User: The target is a DUF7674 domain-containing protein from Paenibacillus.

Target sequence: MKYNELSKIFVNEFPQFRLNLIEHEALYEEVLNHVFFGDLNDYLIRLLRKNIETELLIRLFEFYERMELKGDTSVKEVLSCTILERLGDEKEILEIAYRYMGKTTRKASDNIERVWGRL

Starting antibody Fv, with heavy (HC) and light (LC) chains each numbered sequentially: VH: QVQLVQSGAEVKKPGSSVKVSCKASGYTFTNSNVNWVRQAPGQGLEYLGIIFQGSGVTNYNEKFKGRVTITADKSTSTAYMELSSLRSEDTAVYYCARSGGYGGFGSGEDVVWGQGTMVTVSS VL: DVVMTQSPLSLPVTLGQPASISCRSSQSLLDNGGMYYLYWFQQRPGQSPRRLIYQVSNRASGVPDRFSGSGSGTDFTLKISRVEAEDVGVYYCMQSLQLPGTFGQGTKLEIK

Here is the predicted structure of the unmutated complex.
């Protein structure tokens, strides 16, 4: 899983977000993965807070586990610095997210929370 | 609660244009999109296109891409659909539908429809 | 474009009895994640459409549990376990796997 392929792989698995990638490319004329997944994270947090679309949440966190297991260094940075750091901003949301995290994603999240002193 | 109120019915001659408005009443902080769908008398639904309300980016059904223009005015919370070079087969009820910013109709977030606008094209 | 074909086009049903509406796509709606980009809409007489089912089987907010969706590949079904008077209207399937999104021609549900 390469950084420059990340968004294409993602929207092929989640075609419901294909229009969001079209919008992103129209605005920025390229794919800025930290921006794309950062914007998506606001939606993810709303789903977690409302406890809705749990099947989508399961699939999203399975994808995040693959980012950590099979992603290059830049893909892993999108997961850690954009996705997981933001989830840790609110302890309540992070605790809900723990229900969905795979083993390697959870380990990365715990390391981030330790570094930020939120454990 | 968000409601969508559309402009009134219109009667147009072939070759002219129509511009339908769709005004959101109520308040929303969500990034949301306005979709446009039409329904000819006694027929099914047909997708026209979408505007992302925050960015102004559009995506059109290719069937209409030479004739349809979708715009939005953030200051009035109003989206517009303009269809040009009208012909009799464009006679339809035109609907706007607001969807969440992510996943569109595939999202678990609510979808809200306008009441529809009848556009009649006759000579 | 993906063509969506519904059957039946007209569905008279006795109150309290089940109803079933079929939708077939001209190409597979299966994605790599097993999710399907098929939706069902309901349009009551004189009203705007409303979303009923999204992603094949998920009920939209406020939709009664007597409505259920199923299917895979190219064949999809909307079921109403017990038809009520308020269920009268036209039902449309829609796909959004490929742009533009496309609708079926509709199934008119009527009470006998």
């Amino acid at each position: 899983m390469k950084y420059n392929e990340l968004s294409k792989i993602f929207v092929n698995e989640f075609p419901q977000f294909r229009l969001n990638l079209i919008e992103h490319e129209a605005l920025y004329e390229e794919v800025l993965n930290h921006v794309f997944f950062g914007d998506l994270n606001d939606y993810l947090i709303r789903l977690l807070r409302k406890n809705i679309e749990t099947e989508l949440l399961i699939r999203l966190f399975e994808f995040y586990e693959r980012m950590e297991l099979k992603g290059d260094t830049s893909v892993k940075e999108v997961l850690s610095c954009t996705i997981l750091e933001r989830l840790g901003d609110e302890k309540e949301i992070l605790e809900i997210a723990y229900r969905y995290m795979g083993k390697t994603t959870r380990k990365a999240s715990d390391n981030i929370e330790r570094v930020w002193g939120r454990l | 609660q968000v409601q969508l109120v559309q402009s009134g019915a219109e009667v147009k001659k072939p070759g002219s244009s129509v511009k339908v408005s769709c005004k959101a009443s109520g308040y929303t902080f969500t990034n949301s999109n306005v979709n446009w769908v039409r329904q000819a008398p006694g027929q099914g639904l047909e997708y026209l296109g979408i505007i992302f309300q925050g960015s102004g980016v559009t995506n059109y059904n290719e069937k209409f891409k030479g004739r349809v223009t979708i715009t939005a005015d953030k200051s009035t919370s109003t989206a517009y659909m303009e269809l040009s070079s009208l012909r009799s087969e464009d006679t339809a009820v035109y609907y706007c539908a607001r969807s969440g910013g992510y996943g569109g109709f595939g999202s678990g977030e609510d979808v809200v429809w306008g009441q529809g606008t009848m556009v009649t094209v006759s000579s | 474009d993906v063509v969506m074909t519904q059957s039946p086009l007209s569905l008279p049903v006795t109150l309290g009895q089940p109803a079933s509406i079929s939708c077939r796509s001209s190409q597979s709606l299966l994605d790599n994640g097993g999710m399907y980009y098929l939706y069902w809409f309901q349009q009551r007489p004189g009203q705007s459409p409303r979303r009923l089912i999204y992603q094949v089987s998920n009920r939209a907010s406020g939709v009664p549990d007597r409505f259920s969706g199923s299917g895979s590949g190219t064949d999809f079904t909307l079921k109403i376990s017990r038809v009520e008077a308020e269920d009268v209207g036209v039902y449309y399937c829609m796909q959004s796997l490929q742009l533009p999104g496309t609708f079926g021609q509709g199934t008119k549900l009527e009470i006998k």

All structures and effects here are computed by modelling the interface, not measured.

Is HC Gly103Tyr + LC Tyr37Val + LC Leu99Asn worth synthesizing for tighter binding?

Expert: No, it is predicted to bind worse. In the parent, LC Tyr37 lies against target Pro15 and hydrogen-bonds to Gln16, LC Leu99 covers target Leu19, and HC Gly103 grazes the surface. The mutant cannot be placed reliably, so the cause is uncertain. The parent stays.

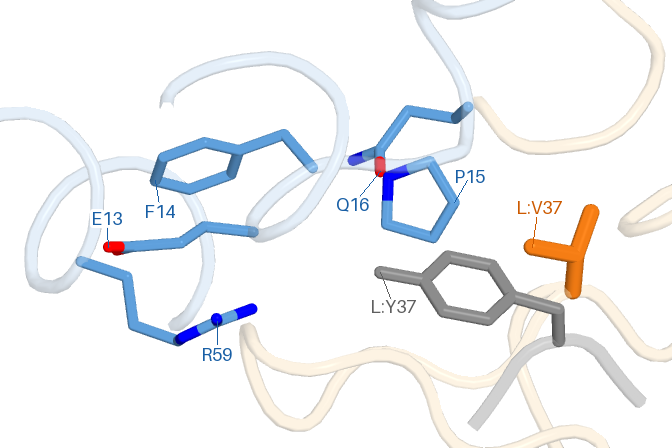
LC Tyr37Val, old side chain gray and new orange, with target Glu13, Pro15, Gln16 and Arg59 in blue. Only one of the repeated predictions is pictured each time, with dashes for its possible hydrogen bonds; the description keeps to bonds found in a majority of the models.

User: What would you expect from LC Asp31Phe?

Expert: Expect stronger binding, probably. The aspartate touches target Pro15, whereas the phenylalanine, in a shifted pose, meets Lys8, Val11 and Arg18. Its ring plausibly suits the valine and the hydrocarbon stems of the charged residues. LC Asn32 also gains contacts, though some HC contacts go. This becomes the parent.

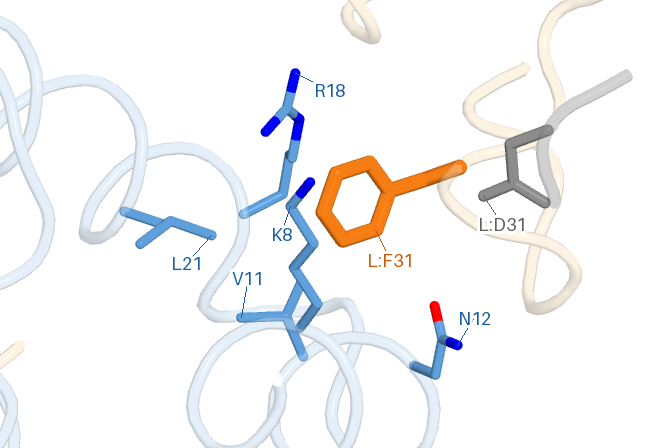
LC Asp31Phe near target Lys8, Val11 and Arg18, with the old binder overlaid on the new pose.

User: Is LC Leu97Val stronger or weaker?

Expert: Far weaker, by prediction, so it is dropped. Both residues make a backbone hydrogen bond to target Arg18, while LC Phe31 loses touch with target Lys8. That hardly explains so large a fall.

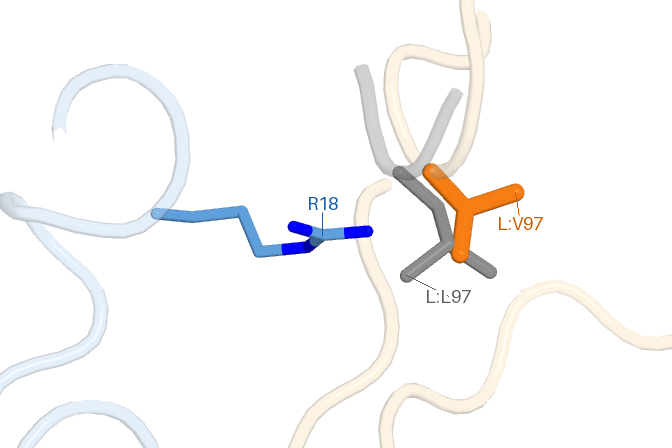
LC Leu97Val beside target Arg18.

User: Does HC Val34Ile + LC Met35Thr sacrifice binding strength?

Expert: No, predicted strength improves, and both substitutions carry forward. HC position 34 has no stable target contact either way, and LC Thr35 rests on target Pro15 as the methionine does. The contacts reveal neither the reason nor which substitution matters.

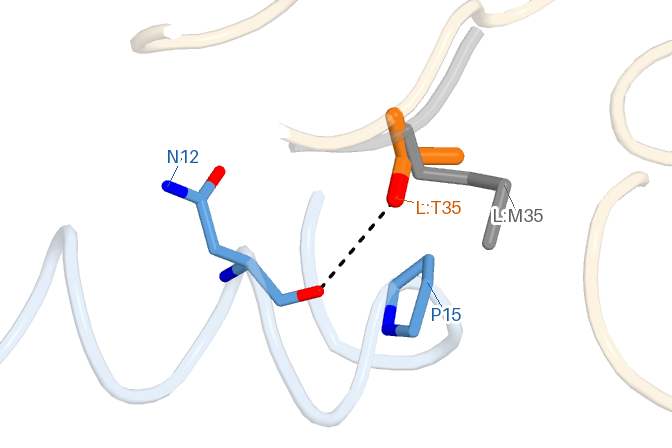
LC Met35Thr beside target Asn12 and Pro15.

User: Is HC Gly108Ser + LC Leu97Val worse than this parent?

Expert: Yes, it is modelled as worse, so the parent stands. The serine adds a hydrogen bond to target Glu53 where glycine has no lasting contact, and the valine keeps the backbone bond to target Arg18. These contacts leave the decline unexplained.

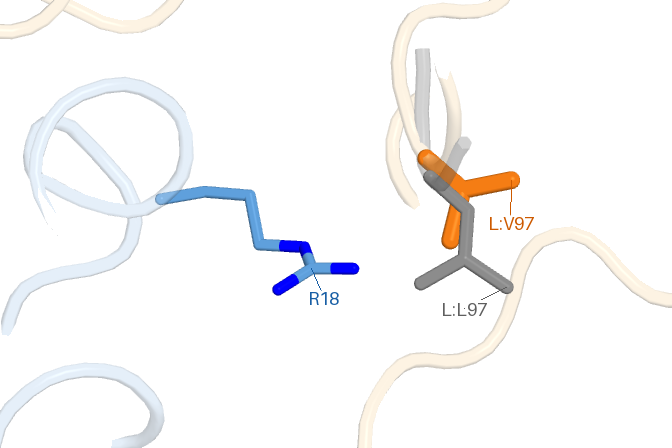
LC Leu97Val with target Arg18.

User: Would LC Tyr37Ala be worth making?

Expert: No, computed binding is weaker, and the parent is kept. The tyrosine hydrogen-bonds to the backbone of target Pro15 and leans on Pro15 and Arg18; alanine seems too short to replace it. The pose moves, adding HC contacts with target Asn20 and Ala26 but separating LC Phe31 from target Val11 and Arg18.

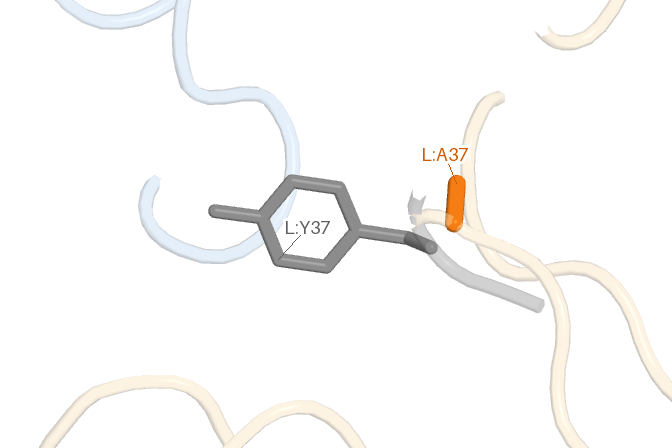
LC Tyr37Ala, with the old binder overlaid on the new pose.

User: What should I expect from LC Phe31Leu + LC Asn32Phe?

Expert: Expect weaker binding, likely. The leucine retains target Arg18 but misses Lys8 and Val11. LC Phe32 touches target Lys8 and Asn12, but the parent's backbone hydrogen bond to Asn12 disappears. Either loss could matter, and neither substitution is kept.

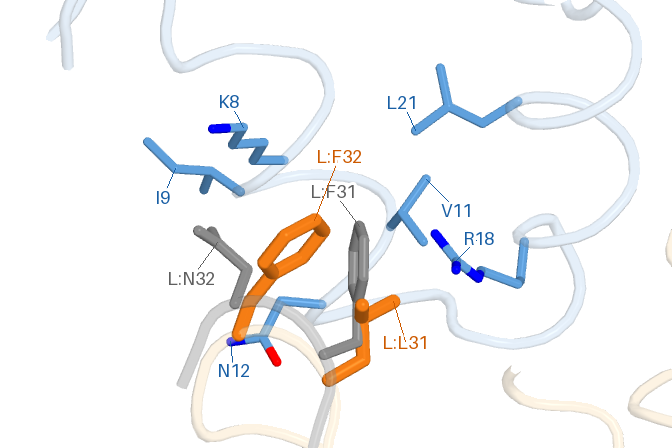
LC Phe31Leu + LC Asn32Phe among target Lys8, Val11, Asn12 and Arg18.

User: Pick the word for HC Gly108Ser alone: stronger or weaker?

Expert: Neither; the prediction is about equal. Glycine makes no steady contact, and serine only brushes target Glu53, apparently too lightly to count. The parent is unchanged.

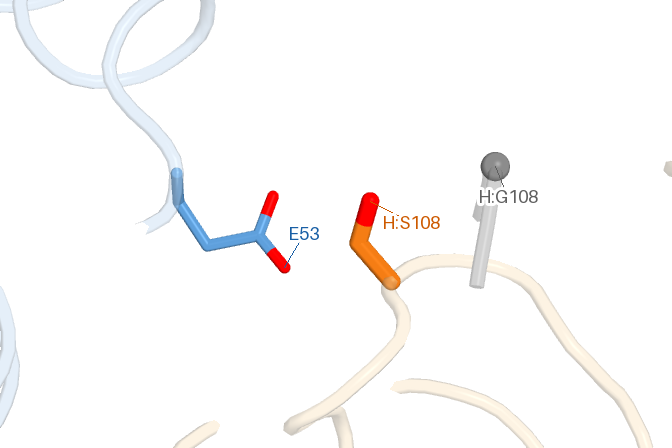
HC Gly108Ser near target Glu53, with the old binder overlaid on the new pose.

User: Does HC Gly108Ser + LC Tyr37Ala + LC Leu97Val cost binding strength?

Expert: No, modelled strength improves, making this the parent. In a shifted pose, HC Ser108 sits against target Glu53 and hydrogen-bonds to it through backbone and side chain. LC Ala37 lacks the tyrosine's hydrogen bond, but it and LC Val97 both touch target Pro15. HC Ile50 and HC Asn59 reach target Leu19, while LC Phe31 leaves target Val11 and Arg18.

None of these substitutions helps alone. Perhaps the two smaller LC side chains together let the antibody settle where the serine can engage.

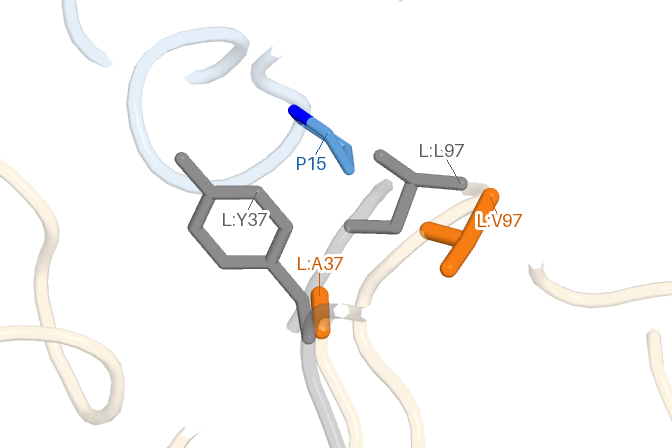
LC Tyr37Ala + LC Leu97Val around target Pro15, with the old binder overlaid on the new pose.

User: Does HC Gly101Leu + HC Glu109Asp bind worse than that parent?

Expert: No, it is predicted to bind better, and both carry forward. HC Asp109 forms a salt bridge with target Arg46, where the parent's glutamate has no stable contact. HC Leu101 preserves the backbone bond to target Asn20, and HC Ser107 and HC Ser108 gain contacts with target Tyr43. The shorter acid may draw the loop closer, but neither substitution is tried separately.

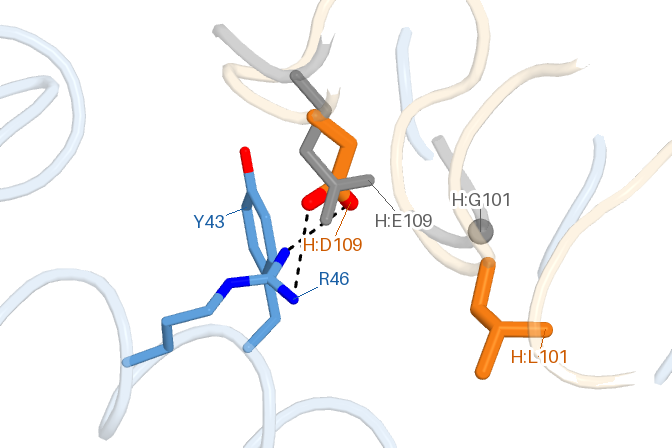
HC Gly101Leu + HC Glu109Asp with target Tyr43 and Arg46.

User: Is LC Gly34Tyr + LC Thr35Leu worth synthesizing?

Expert: No, predicted binding falls, so the parent stays. The tyrosine rests on target Arg59, which glycine only skims, but the leucine has no steady contact. The parent's LC Thr35 bonds backbone to backbone with target Glu13, hydrogen-bonds to Gln16 and nestles against Phe14, Leu56 and Arg59. Losing this small polar anchor probably outweighs the new contact.

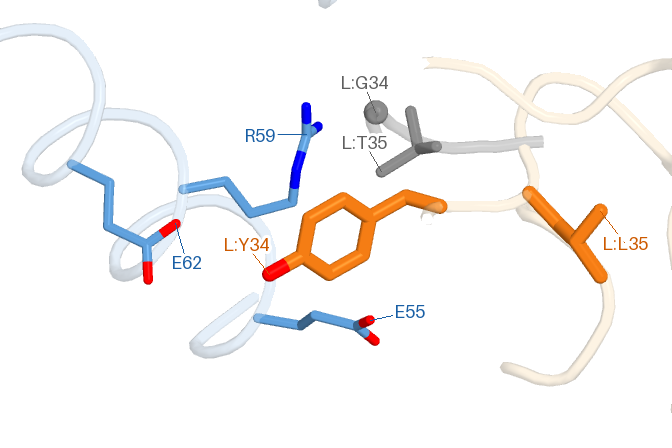
LC Gly34Tyr + LC Thr35Leu near target Glu55, Arg59 and Glu62, with the old binder overlaid on the new pose.

User: What would you expect with HC Leu101Phe + LC Gly34Thr?

Expert: Expect weaker binding, so neither is kept. The phenylalanine holds the backbone bond to target Asn20 and adds contact with Glu23. However, LC Thr34 finds no stable partner, and LC Thr35 loses target Glu13, Phe14 and Gln16. Glycine may permit a backbone shape that seats its neighbour.

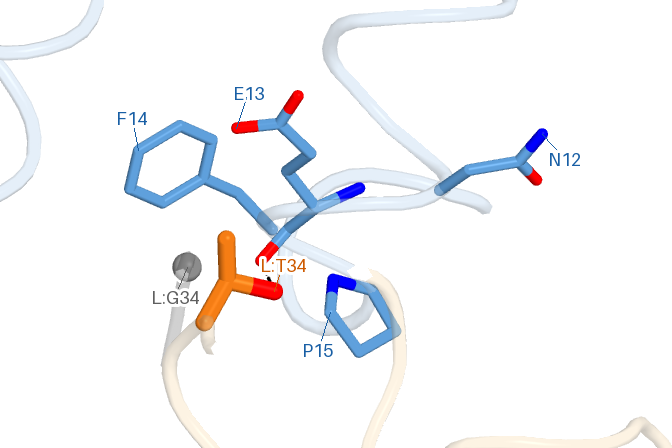
LC Gly34Thr beside target Asn12, Glu13, Phe14 and Pro15.

User: Stronger or weaker for HC Ser108Asn + HC Asp109Glu + LC Gly34Tyr?

Expert: Weaker, as computed, and the parent remains. The asparagine keeps the backbone bonds to target Tyr43 and Glu53 and touches Ile52, but lacks serine's side-chain bond to Glu53. The glutamate still pairs with target Arg46. LC Tyr34 meets target Arg59, while LC Thr35 again loses target Glu13 and Phe14. The blame cannot be assigned to one substitution.

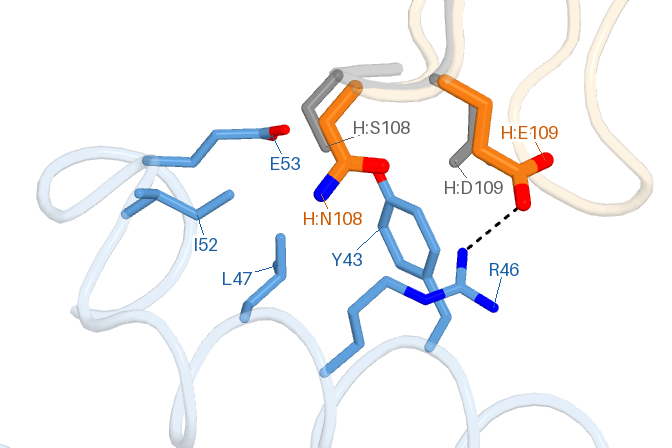
HC Ser108Asn + HC Asp109Glu among target Tyr43, Arg46, Ile52 and Glu53.

User: Does HC Asn33Tyr + HC Ser108Gln + LC Gly34Tyr sacrifice strength?

Expert: Yes, the predicted loss is large, and the mutant is set aside. In the parent, HC Asn33 has no steady contact, HC Ser108 holds target Tyr43 and Glu53, and LC Gly34 skims the surface. All three replacements are bulkier, so crowding is possible, but there is no reliable pose to show it.

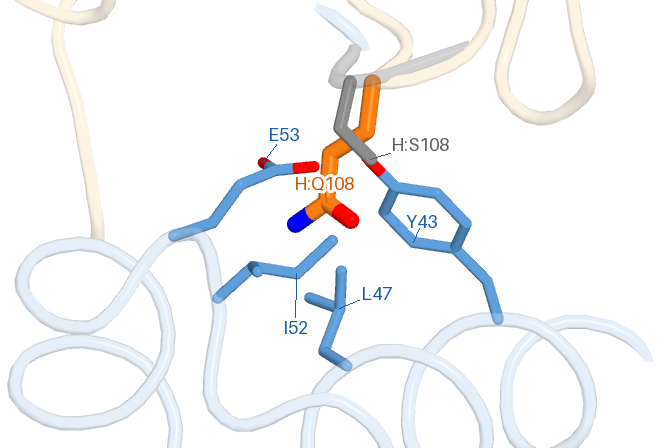
HC Ser108Gln near target Tyr43, Leu47, Ile52 and Glu53, with the mutant overlaid on the parent's pose.

User: Which design ranks best overall?

Expert: The current parent, predicted to bind far better than the start. It carries HC Val34Ile + HC Gly101Leu + HC Gly108Ser + HC Glu109Asp + LC Asp31Phe + LC Met35Thr + LC Tyr37Ala + LC Leu97Val.

Its sequence: VH: QVQLVQSGAEVKKPGSSVKVSCKASGYTFTNSNINWVRQAPGQGLEYLGIIFQGSGVTNYNEKFKGRVTITADKSTSTAYMELSSLRSEDTAVYYCARSGLYGGFGSSDDVVWGQGTMVTVSS VL: DVVMTQSPLSLPVTLGQPASISCRSSQSLLFNGGTYALYWFQQRPGQSPRRLIYQVSNRASGVPDRFSGSGSGTDFTLKISRVEAEDVGVYYCMQSVQLPGTFGQGTKLEIK

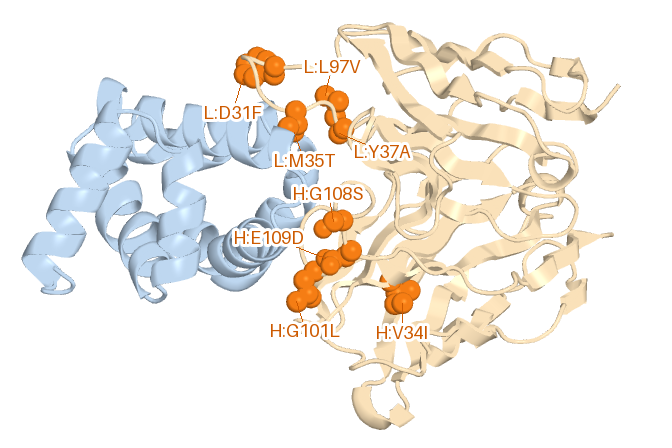
The final complex, target pale blue and binder pale orange, with side chains that differ from the start as orange spheres.

User: What does this target want from a binder?

Expert: The predictions favor nonpolar contacts bordered by short polar side chains. The aromatic HC Tyr102 lies against target Phe17, Leu40 and Tyr43, while HC Phe52, HC Val57 and LC Leu99 cover the target helix bearing Leu19 and Leu27, although none is varied alone. The best design pairs HC Ser108 with target Glu53 and the acidic HC Asp109 with target Arg46.

On the LC, the predictions favor aromatic Phe31, flexible Gly34 beside hydrogen-bonding Thr35, and compact Ala37 and Val97 around target Pro15. They disfavor shrinking LC position 37 or 97 alone; the gain appears only with both, alongside HC Ser108. Every mutant that replaces LC Gly34 or enlarges HC Ser108 also ranks lower, though always with other substitutions present, so extra bulk there looks best avoided.